User: A phenylalanine sits between two glycines in a loop of my target, a Barstar (barnase inhibitor) domain-containing protein from Streptomyces. How do variants of a 93-residue minibinder compare at this site?

Target: MPKKTPPTELVVDLRGRSFDTLDEFWDAVAGPLGLPEGFGRNPDALRDTLQAGGVSEVVDSYDVIVVHADKRGIFASRDHETRALRTAFAGRRSQLLAHPLS

Starting binder: MSSDEEYDEAARFLARRLGMDEEEVRRVLRNFRQLRRYFRRKLREVEERGISFREFIYDTFEHFFGGNPRARRVIDALAENYSAEEIEEVLMA

In silico complex, binder last:
Amino acid sequence: MPKKTPPTELVVDLRGRSFDTLDEFWDAVAGPLGLPEGFGRNPDALRDTLQAGGVSEVVDSYDVIVVHADKRGIFASRDHETRALRTAFAGRRSQLLAHPLS
Amino acid sequence: MSSDEEYDEAARFLARRLGMDEEEVRRVLRNFRQLRRYFRRKLREVEERGISFREFIYDTFEHFFGGNPRARRVIDALAENYSAEEIEEVLMA
């Protein structure tokens, strides 16, 4: 059974957008990530949703979740809350890529 | 019969008992049902560690949806009026 199949990826491409608050980012990903209505804006809960599963049918239908954003606004910040958010994506099943602007 | 009928019945019963709007109770219960796969996976840990089922349900809700005194009232009423098996039928079937 050593057949190699590429992992399925959910790609959420937010490039071209600037997020000046964390709420703007949460607004942008709730739909694409299939987050439940009323999902608390808690990075630890997001991490569990992405890595452990059992919360979003959308996330659970893919092997890997990749979010692309521009490195500006909150994603150019060293703020602790922004770092916690980035950490939620840093796992085996997900990745957040903040792309430098030219 | 169906989990939707048991969900509807529970929502009506709890709303009446708590004096809450039925739609508000339904939103709380819907959020729990959305977590049912997460609950099933974690219940093995709860049983092994002897953690209160009521506190486990509320802590899980708070983790994903934030603190909410009205949601706490729904959870407490659920735990007071339903057995664990009945809660599984309402929330985790």

Reply: None of these binders has been made or assayed, so every structure and outcome here is a prediction. The binder's second and third helices face the target's loops around that phenylalanine, Phe39, and around Val55, along with a helix carrying Asp48.

User: What does Phe65His do in the binder's third helix?

Reply: It is predicted to impair binding severely. Binder Phe65 rests against target Pro36, Gly38 and Phe39, and with histidine the model finds no reliable placement for the binder. A smaller, more polar ring probably suits this nonpolar patch poorly.

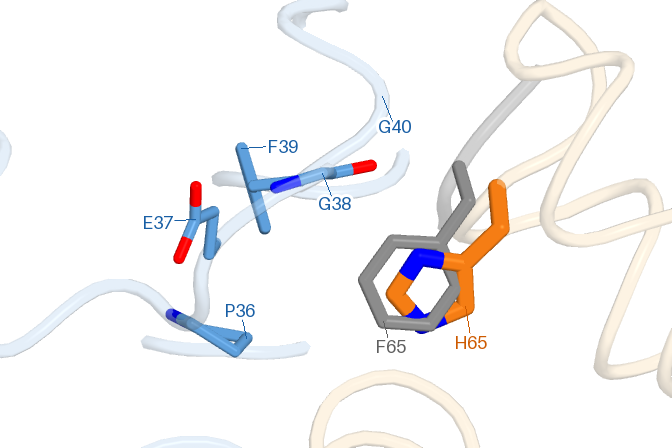
Phe65His, with the old side chain gray, the new one orange, and target residues Pro36 through Gly40 blue. Dashes in these pictures mark polar contacts in a single prediction; a bond that most other predictions lack is treated as absent in the text.

User: And the same edit next door, Phe64His?

Reply: That design ranks far worse. Binder Phe64 lies among target Phe39, Ala45, Asp48 and Val55, while its backbone hydrogen bonds to that of target Gly40. Histidine leaves the docking uncertain. It offers the same backbone groups, so the loss of the hydrophobic ring is the likely cause.

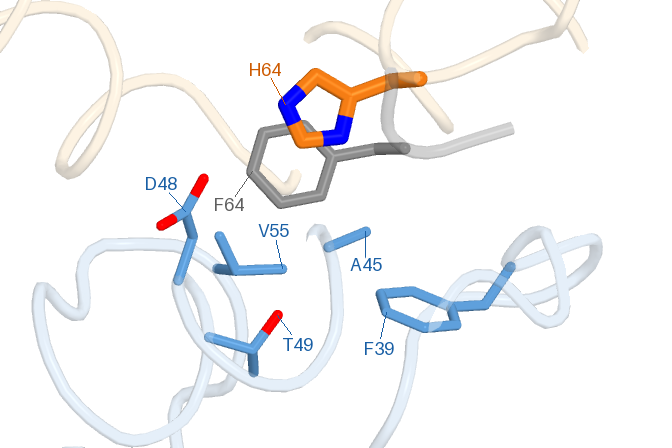
Phe64His laid onto the parent's pose, with target Phe39, Ala45, Asp48 and Val55.

User: What about Asn31Asp, in the second helix?

Reply: It is expected to enhance affinity, and this design becomes the parent sequence. Binder Asn31 only grazes target Glu37, whereas aspartate settles against target Pro36 and Glu37 and hydrogen bonds to the backbone of Glu37 and Gly38. Binder Gln34 also gains hydrogen bonds to the target backbone at Gly34 and Val55. A carboxylate is a good partner for backbone NH groups, which apparently outweighs the nearby negative charge of target Glu37.

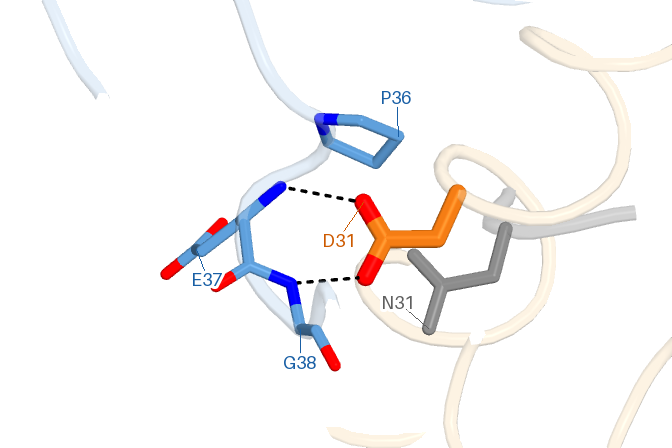
Asn31Asp beside target Pro36, Glu37 and Gly38.

User: How does Phe65Gln fare on that parent?

Reply: The design is much less likely to bind, by the model. Without the ring covering target Pro36, Gly38 and Phe39, no dependable complex emerges. Glutamine and histidine are both polar, suggesting that this loop needs a broad hydrophobic face.

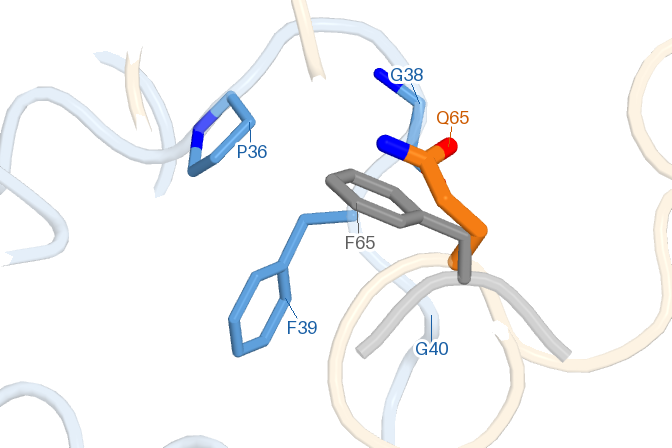
Phe65Gln laid onto the parent's pose, with target Pro36, Gly38 and Phe39.

User: What happens with His63Ser?

Reply: It is predicted to diminish binding sharply. Binder His63, in the third helix, leans on target Asp44 and Ala45, hydrogen bonds to Asp48, and uses its backbone to bond with Asn42. The serine design cannot be placed with confidence. Serine can hydrogen bond too, but is probably too short to span this acidic stretch.

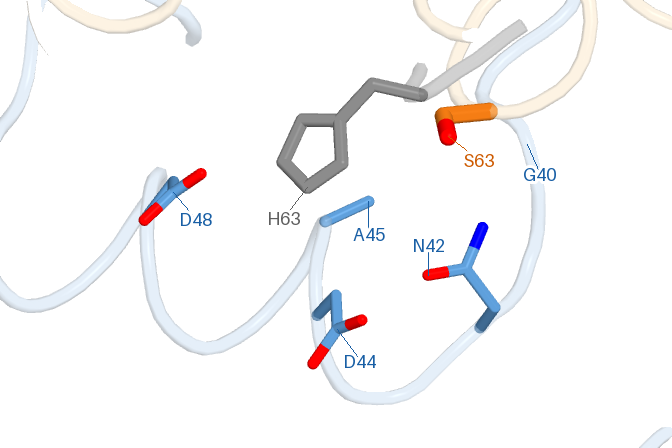
His63Ser near target Asn42, Asp44, Ala45 and Asp48.

User: And Leu35Ile, in the second helix?

Reply: This design ranks better and is the new parent sequence. Either side chain touches target Val55, but elsewhere binder Arg27 gains contact and a salt bridge with target Glu37, and binder Tyr38 gains a hydrogen bond to target Asp48. Isoleucine branches closer to the backbone, which may adjust how the helix sits.

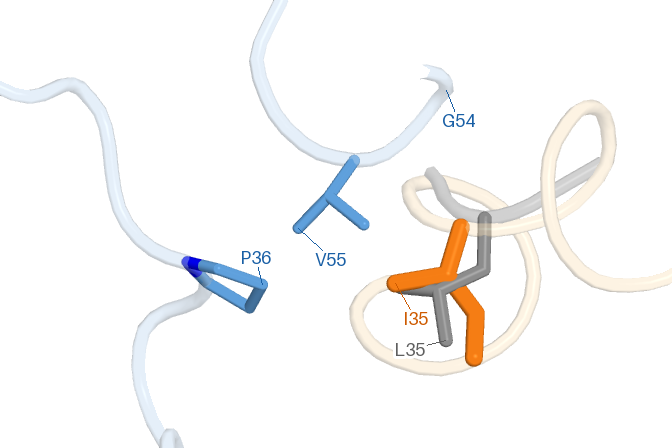
Leu35Ile with target Pro36, Gly54 and Val55.

User: What does Phe13Glu do in the first helix?

Reply: It is expected to reduce affinity. Neither residue keeps steady contact with the target. Even so, binder Arg27 loses its contact and salt bridge with target Glu37, and binder Asp31 leaves target Pro36, although binder Gln34 gains a hydrogen bond to target Glu37's backbone. Replacing a ring with a charge may disturb the binder's own packing.

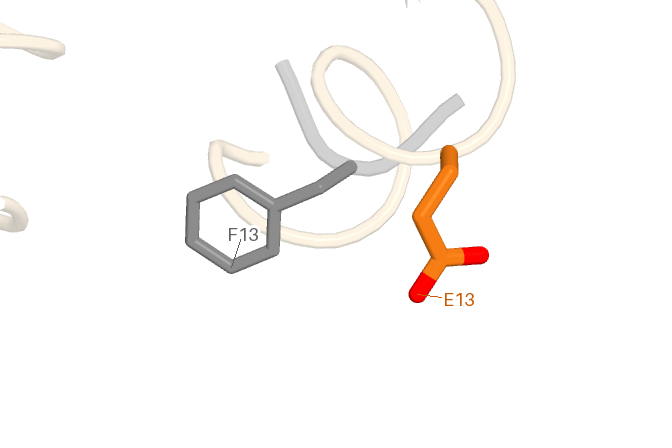
Phe13Glu, with the old binder laid onto the new pose and no target residue close enough to draw.

User: How about Gln34Lys, in the second helix?

Reply: It ranks far worse. Lysine still touches target Pro36 but gives up glutamine's hydrogen bonds to the target backbone at Gly34 and Val55. An amide both donates and accepts hydrogen bonds, while lysine's amine only donates, which may explain the mismatch.

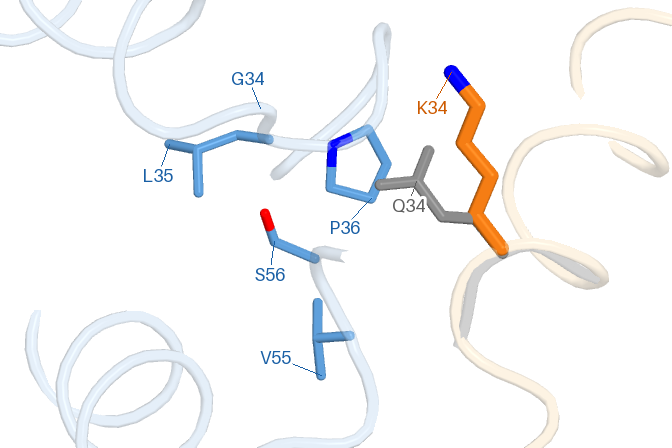
Gln34Lys among target Gly34, Pro36 and Val55.

User: What about reversing a charge with Arg37Glu?

Reply: Predicted binding is about the same, and the parent sequence keeps arginine. From the second helix, both residues lie against target Gly54, but only arginine forms a salt bridge with target Asp60. That bridge seems to add little, as is common for pairs exposed to water.

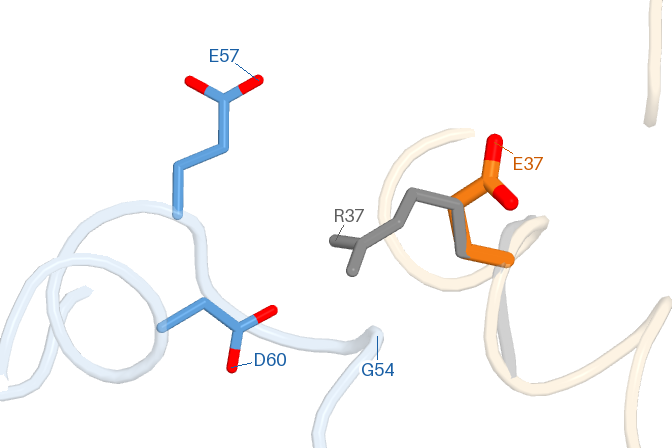
Arg37Glu near target Gly54, Glu57 and Asp60.

User: And Tyr7Leu, in the first helix?

Reply: It is predicted to improve binding, so it joins Asn31Asp and Leu35Ile in the parent sequence. Neither tyrosine nor leucine has a lasting target contact, and binder Arg30 loses its salt bridge with target Glu37. The contacts do not explain this gain.

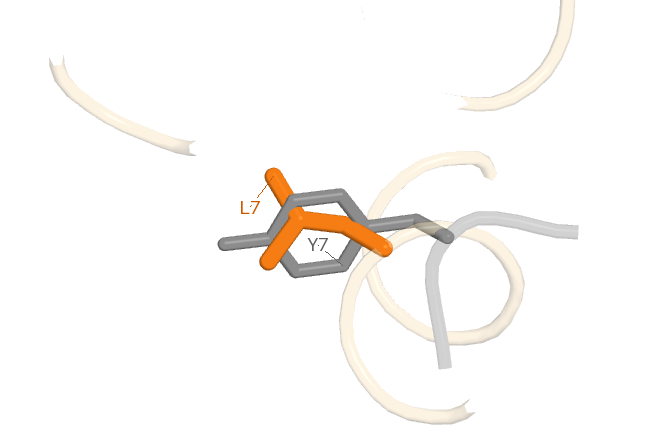
Tyr7Leu, with no target residue near enough to show.

User: What does Gln34Phe do?

Reply: This edit is expected to reduce affinity greatly. The ring still meets target Pro36 but cannot hydrogen bond to the target backbone. Binder Asp31 also loses its contact with target Pro36 and its bond to Glu37's backbone, and binder Arg27 no longer rests on target Glu37. Added contact between binder Phe64 and target Asp48 evidently does not compensate.

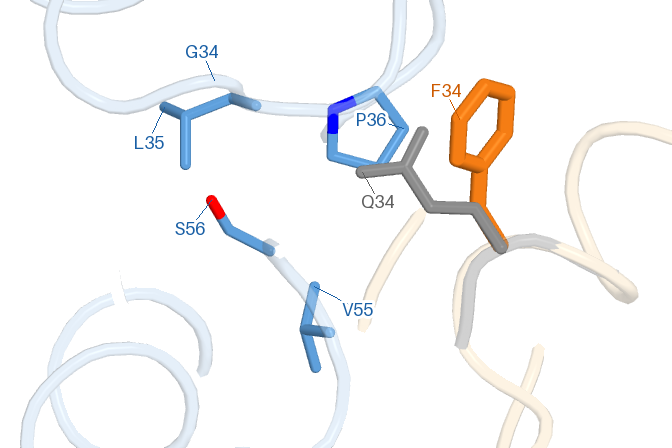
Gln34Phe among target Gly34, Pro36 and Val55.

User: How does Arg36His compare?

Reply: It ranks far below the parent sequence. Both residues, in the second helix, only brush target Gly54, so the contacts offer no explanation. Arginine favors helices more than histidine does and may be supporting the binder's fold.

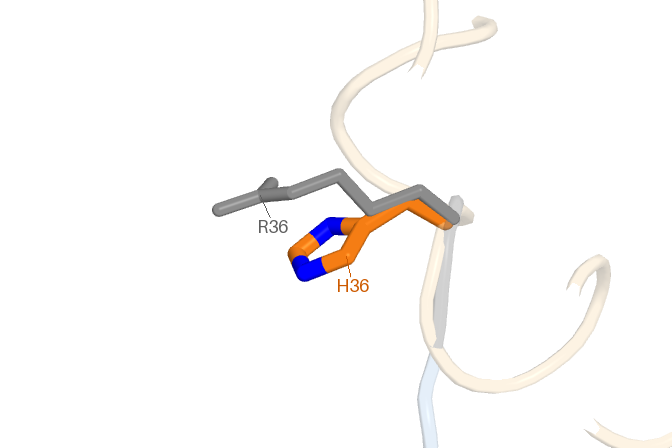
Arg36His, with no target residue close enough to draw.

User: What about Tyr38Ser, further along that helix?

Reply: It is predicted to impair binding heavily. Binder Tyr38 spreads across target Asp48, Ala52, Gly54 and Val55 and hydrogen bonds to Asp48. Serine retains only the contact and backbone hydrogen bond with target Gly54. Binder Phe64 also slips off target Phe39, and binder Arg27 off target Glu37. Binder Arg41 now touches target Ala52 and binder Lys42 forms a salt bridge with target Asp48, but these seem poor substitutes for the ring.

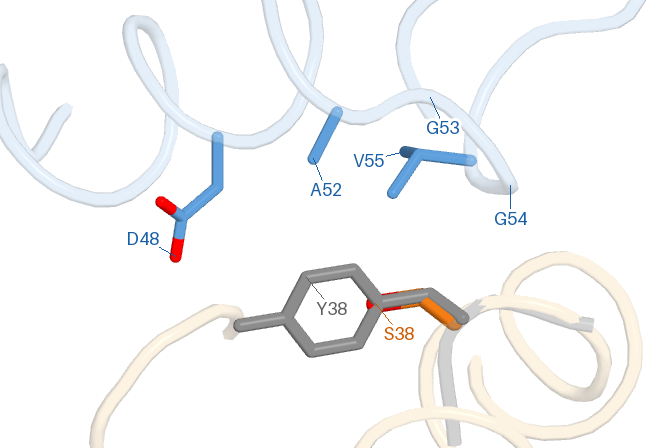
Tyr38Ser with target Asp48, Ala52, Gly54 and Val55.

User: And Phe61Tyr, in the third helix?

Reply: By the model, this design is far less likely to bind. Neither ring steadily touches the target, yet binder Asp31 loses its contact with target Pro36 and its bond to Glu37's backbone. Binder Gln34 gains a bond to that backbone, while binder Arg27 stops resting on target Glu37. Perhaps the added hydroxyl fits poorly inside the binder and shifts the second helix.

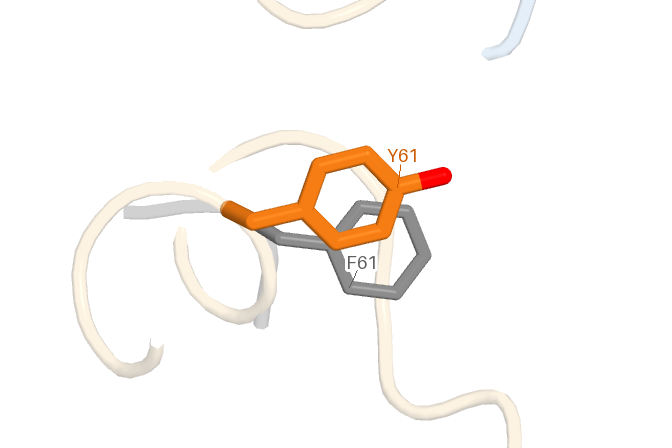
Phe61Tyr, with no target residue near enough to show.

User: What happens with Arg36Asn?

Reply: It is predicted to diminish binding greatly. Asparagine skims target Gly54 just as arginine does, so again the contacts give no reason. Like histidine, it is a poorer helix former and lacks arginine's firm positive charge, and either property could matter.

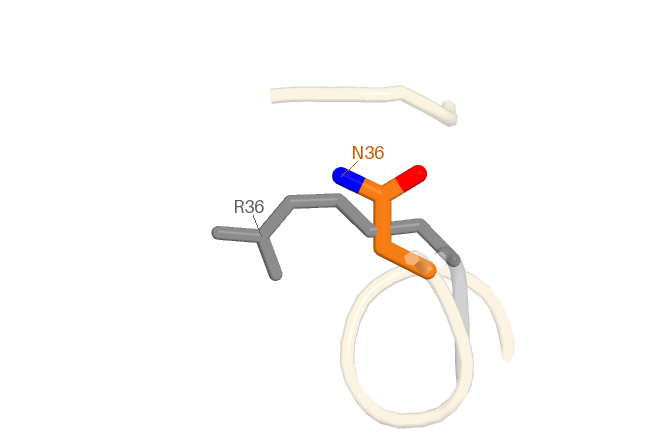
Arg36Asn, with no target residue close enough to appear.

User: How about Gln34Trp?

Reply: That design ranks far worse. Glutamine fits against target Pro36 while bonding to the target backbone at Gly34 and Val55, but tryptophan yields no trustworthy binding arrangement. Taken with lysine and phenylalanine, this suggests that neither charge nor bulk replaces the amide.

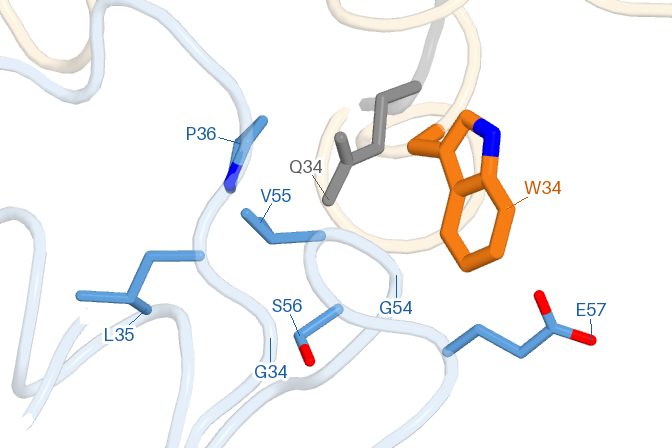
Gln34Trp near target Gly34, Pro36, Val55 and Ser56.

User: What does Asp31Ala do?

Reply: It is expected to reduce affinity steeply. Alanine hardly reaches target Pro36 and Glu37, and the hydrogen bonds to the target backbone at Glu37 and Gly38 disappear. Asparagine lacks those bonds too, which supports the idea that the carboxylate anchors this loop.

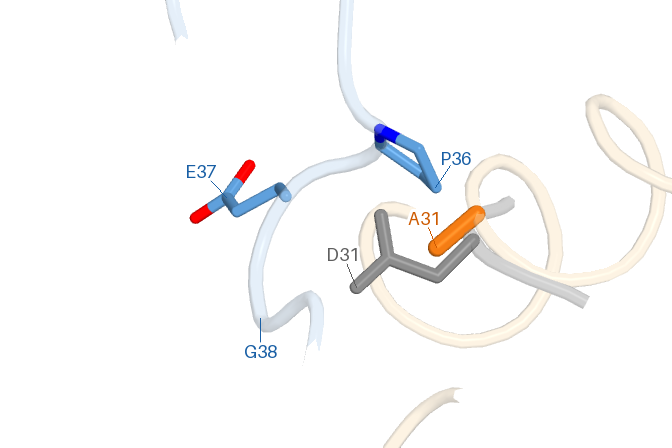
Asp31Ala beside target Pro36, Glu37 and Gly38.

User: And Ile35Met?

Reply: The model rates it much less likely to bind. Methionine still touches target Val55, and binder Phe64 gains contact with target Asp48, so the contacts do not account for the drop. Since leucine also ranks below isoleucine, a compact side chain branched near the backbone may fit best.

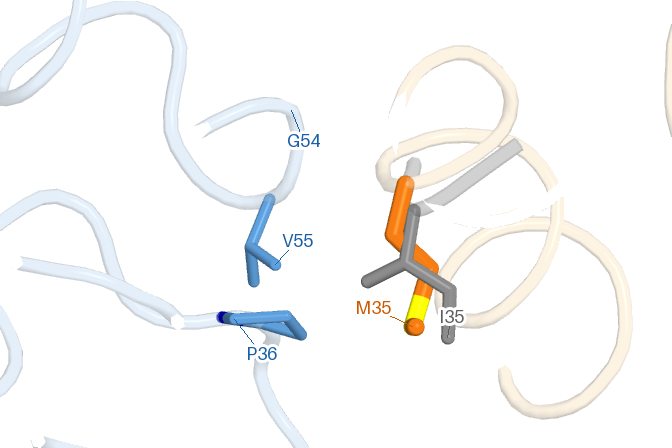
Ile35Met with target Pro36, Gly54 and Val55.

User: Which design ranks best overall?

Reply: The one carrying Tyr7Leu, Asn31Asp and Leu35Ile. It ranks far better than the start, and its interface is predicted with confidence.

Its sequence: MSSDEELDEAARFLARRLGMDEEEVRRVLRDFRQIRRYFRRKLREVEERGISFREFIYDTFEHFFGGNPRARRVIDALAENYSAEEIEEVLMA

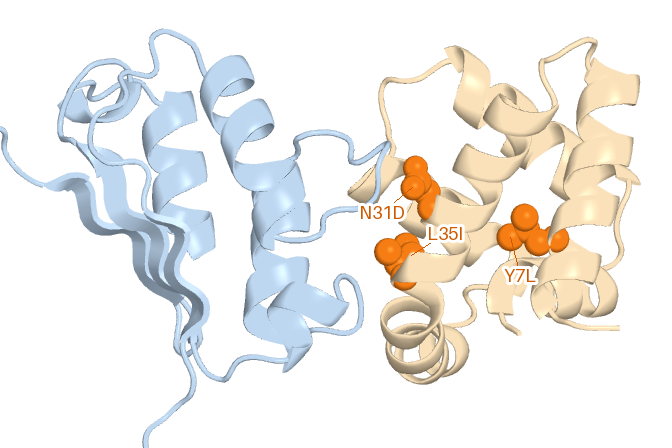
The whole final complex, with the target pale blue, the binder pale orange, and the side chains changed by Tyr7Leu, Asn31Asp and Leu35Ile as orange spheres.

User: What does this target want from a binder?

Reply: The predictions favor aromatic cover for its nonpolar surfaces: binder Phe64 and Phe65 around target Phe39, and binder Tyr38 stretching from target Asp48 to Val55. Smaller or more polar replacements fare badly. Beside target Val55, binder position 35 prefers isoleucine to leucine or methionine.

They also favor well-matched polar groups. Binder Asp31 offers a carboxylate and Gln34 an amide to the target's loop backbone, while binder His63 reaches target Asp48. Binder Arg41 bonds to the target backbone at Ala52 and Gly53, and binder Arg27 pairs with target Glu37, though no edit tests either. The salt bridges from binder Arg30 and Arg37 appear dispensable.

By the model, it is best to avoid lysine or large rings at binder position 34 and shorter side chains at 31, 38 and 63. The predictions also favor keeping binder Leu7, Phe13, Arg36 and Phe61, which influence the ranking despite having little or no contact with the target.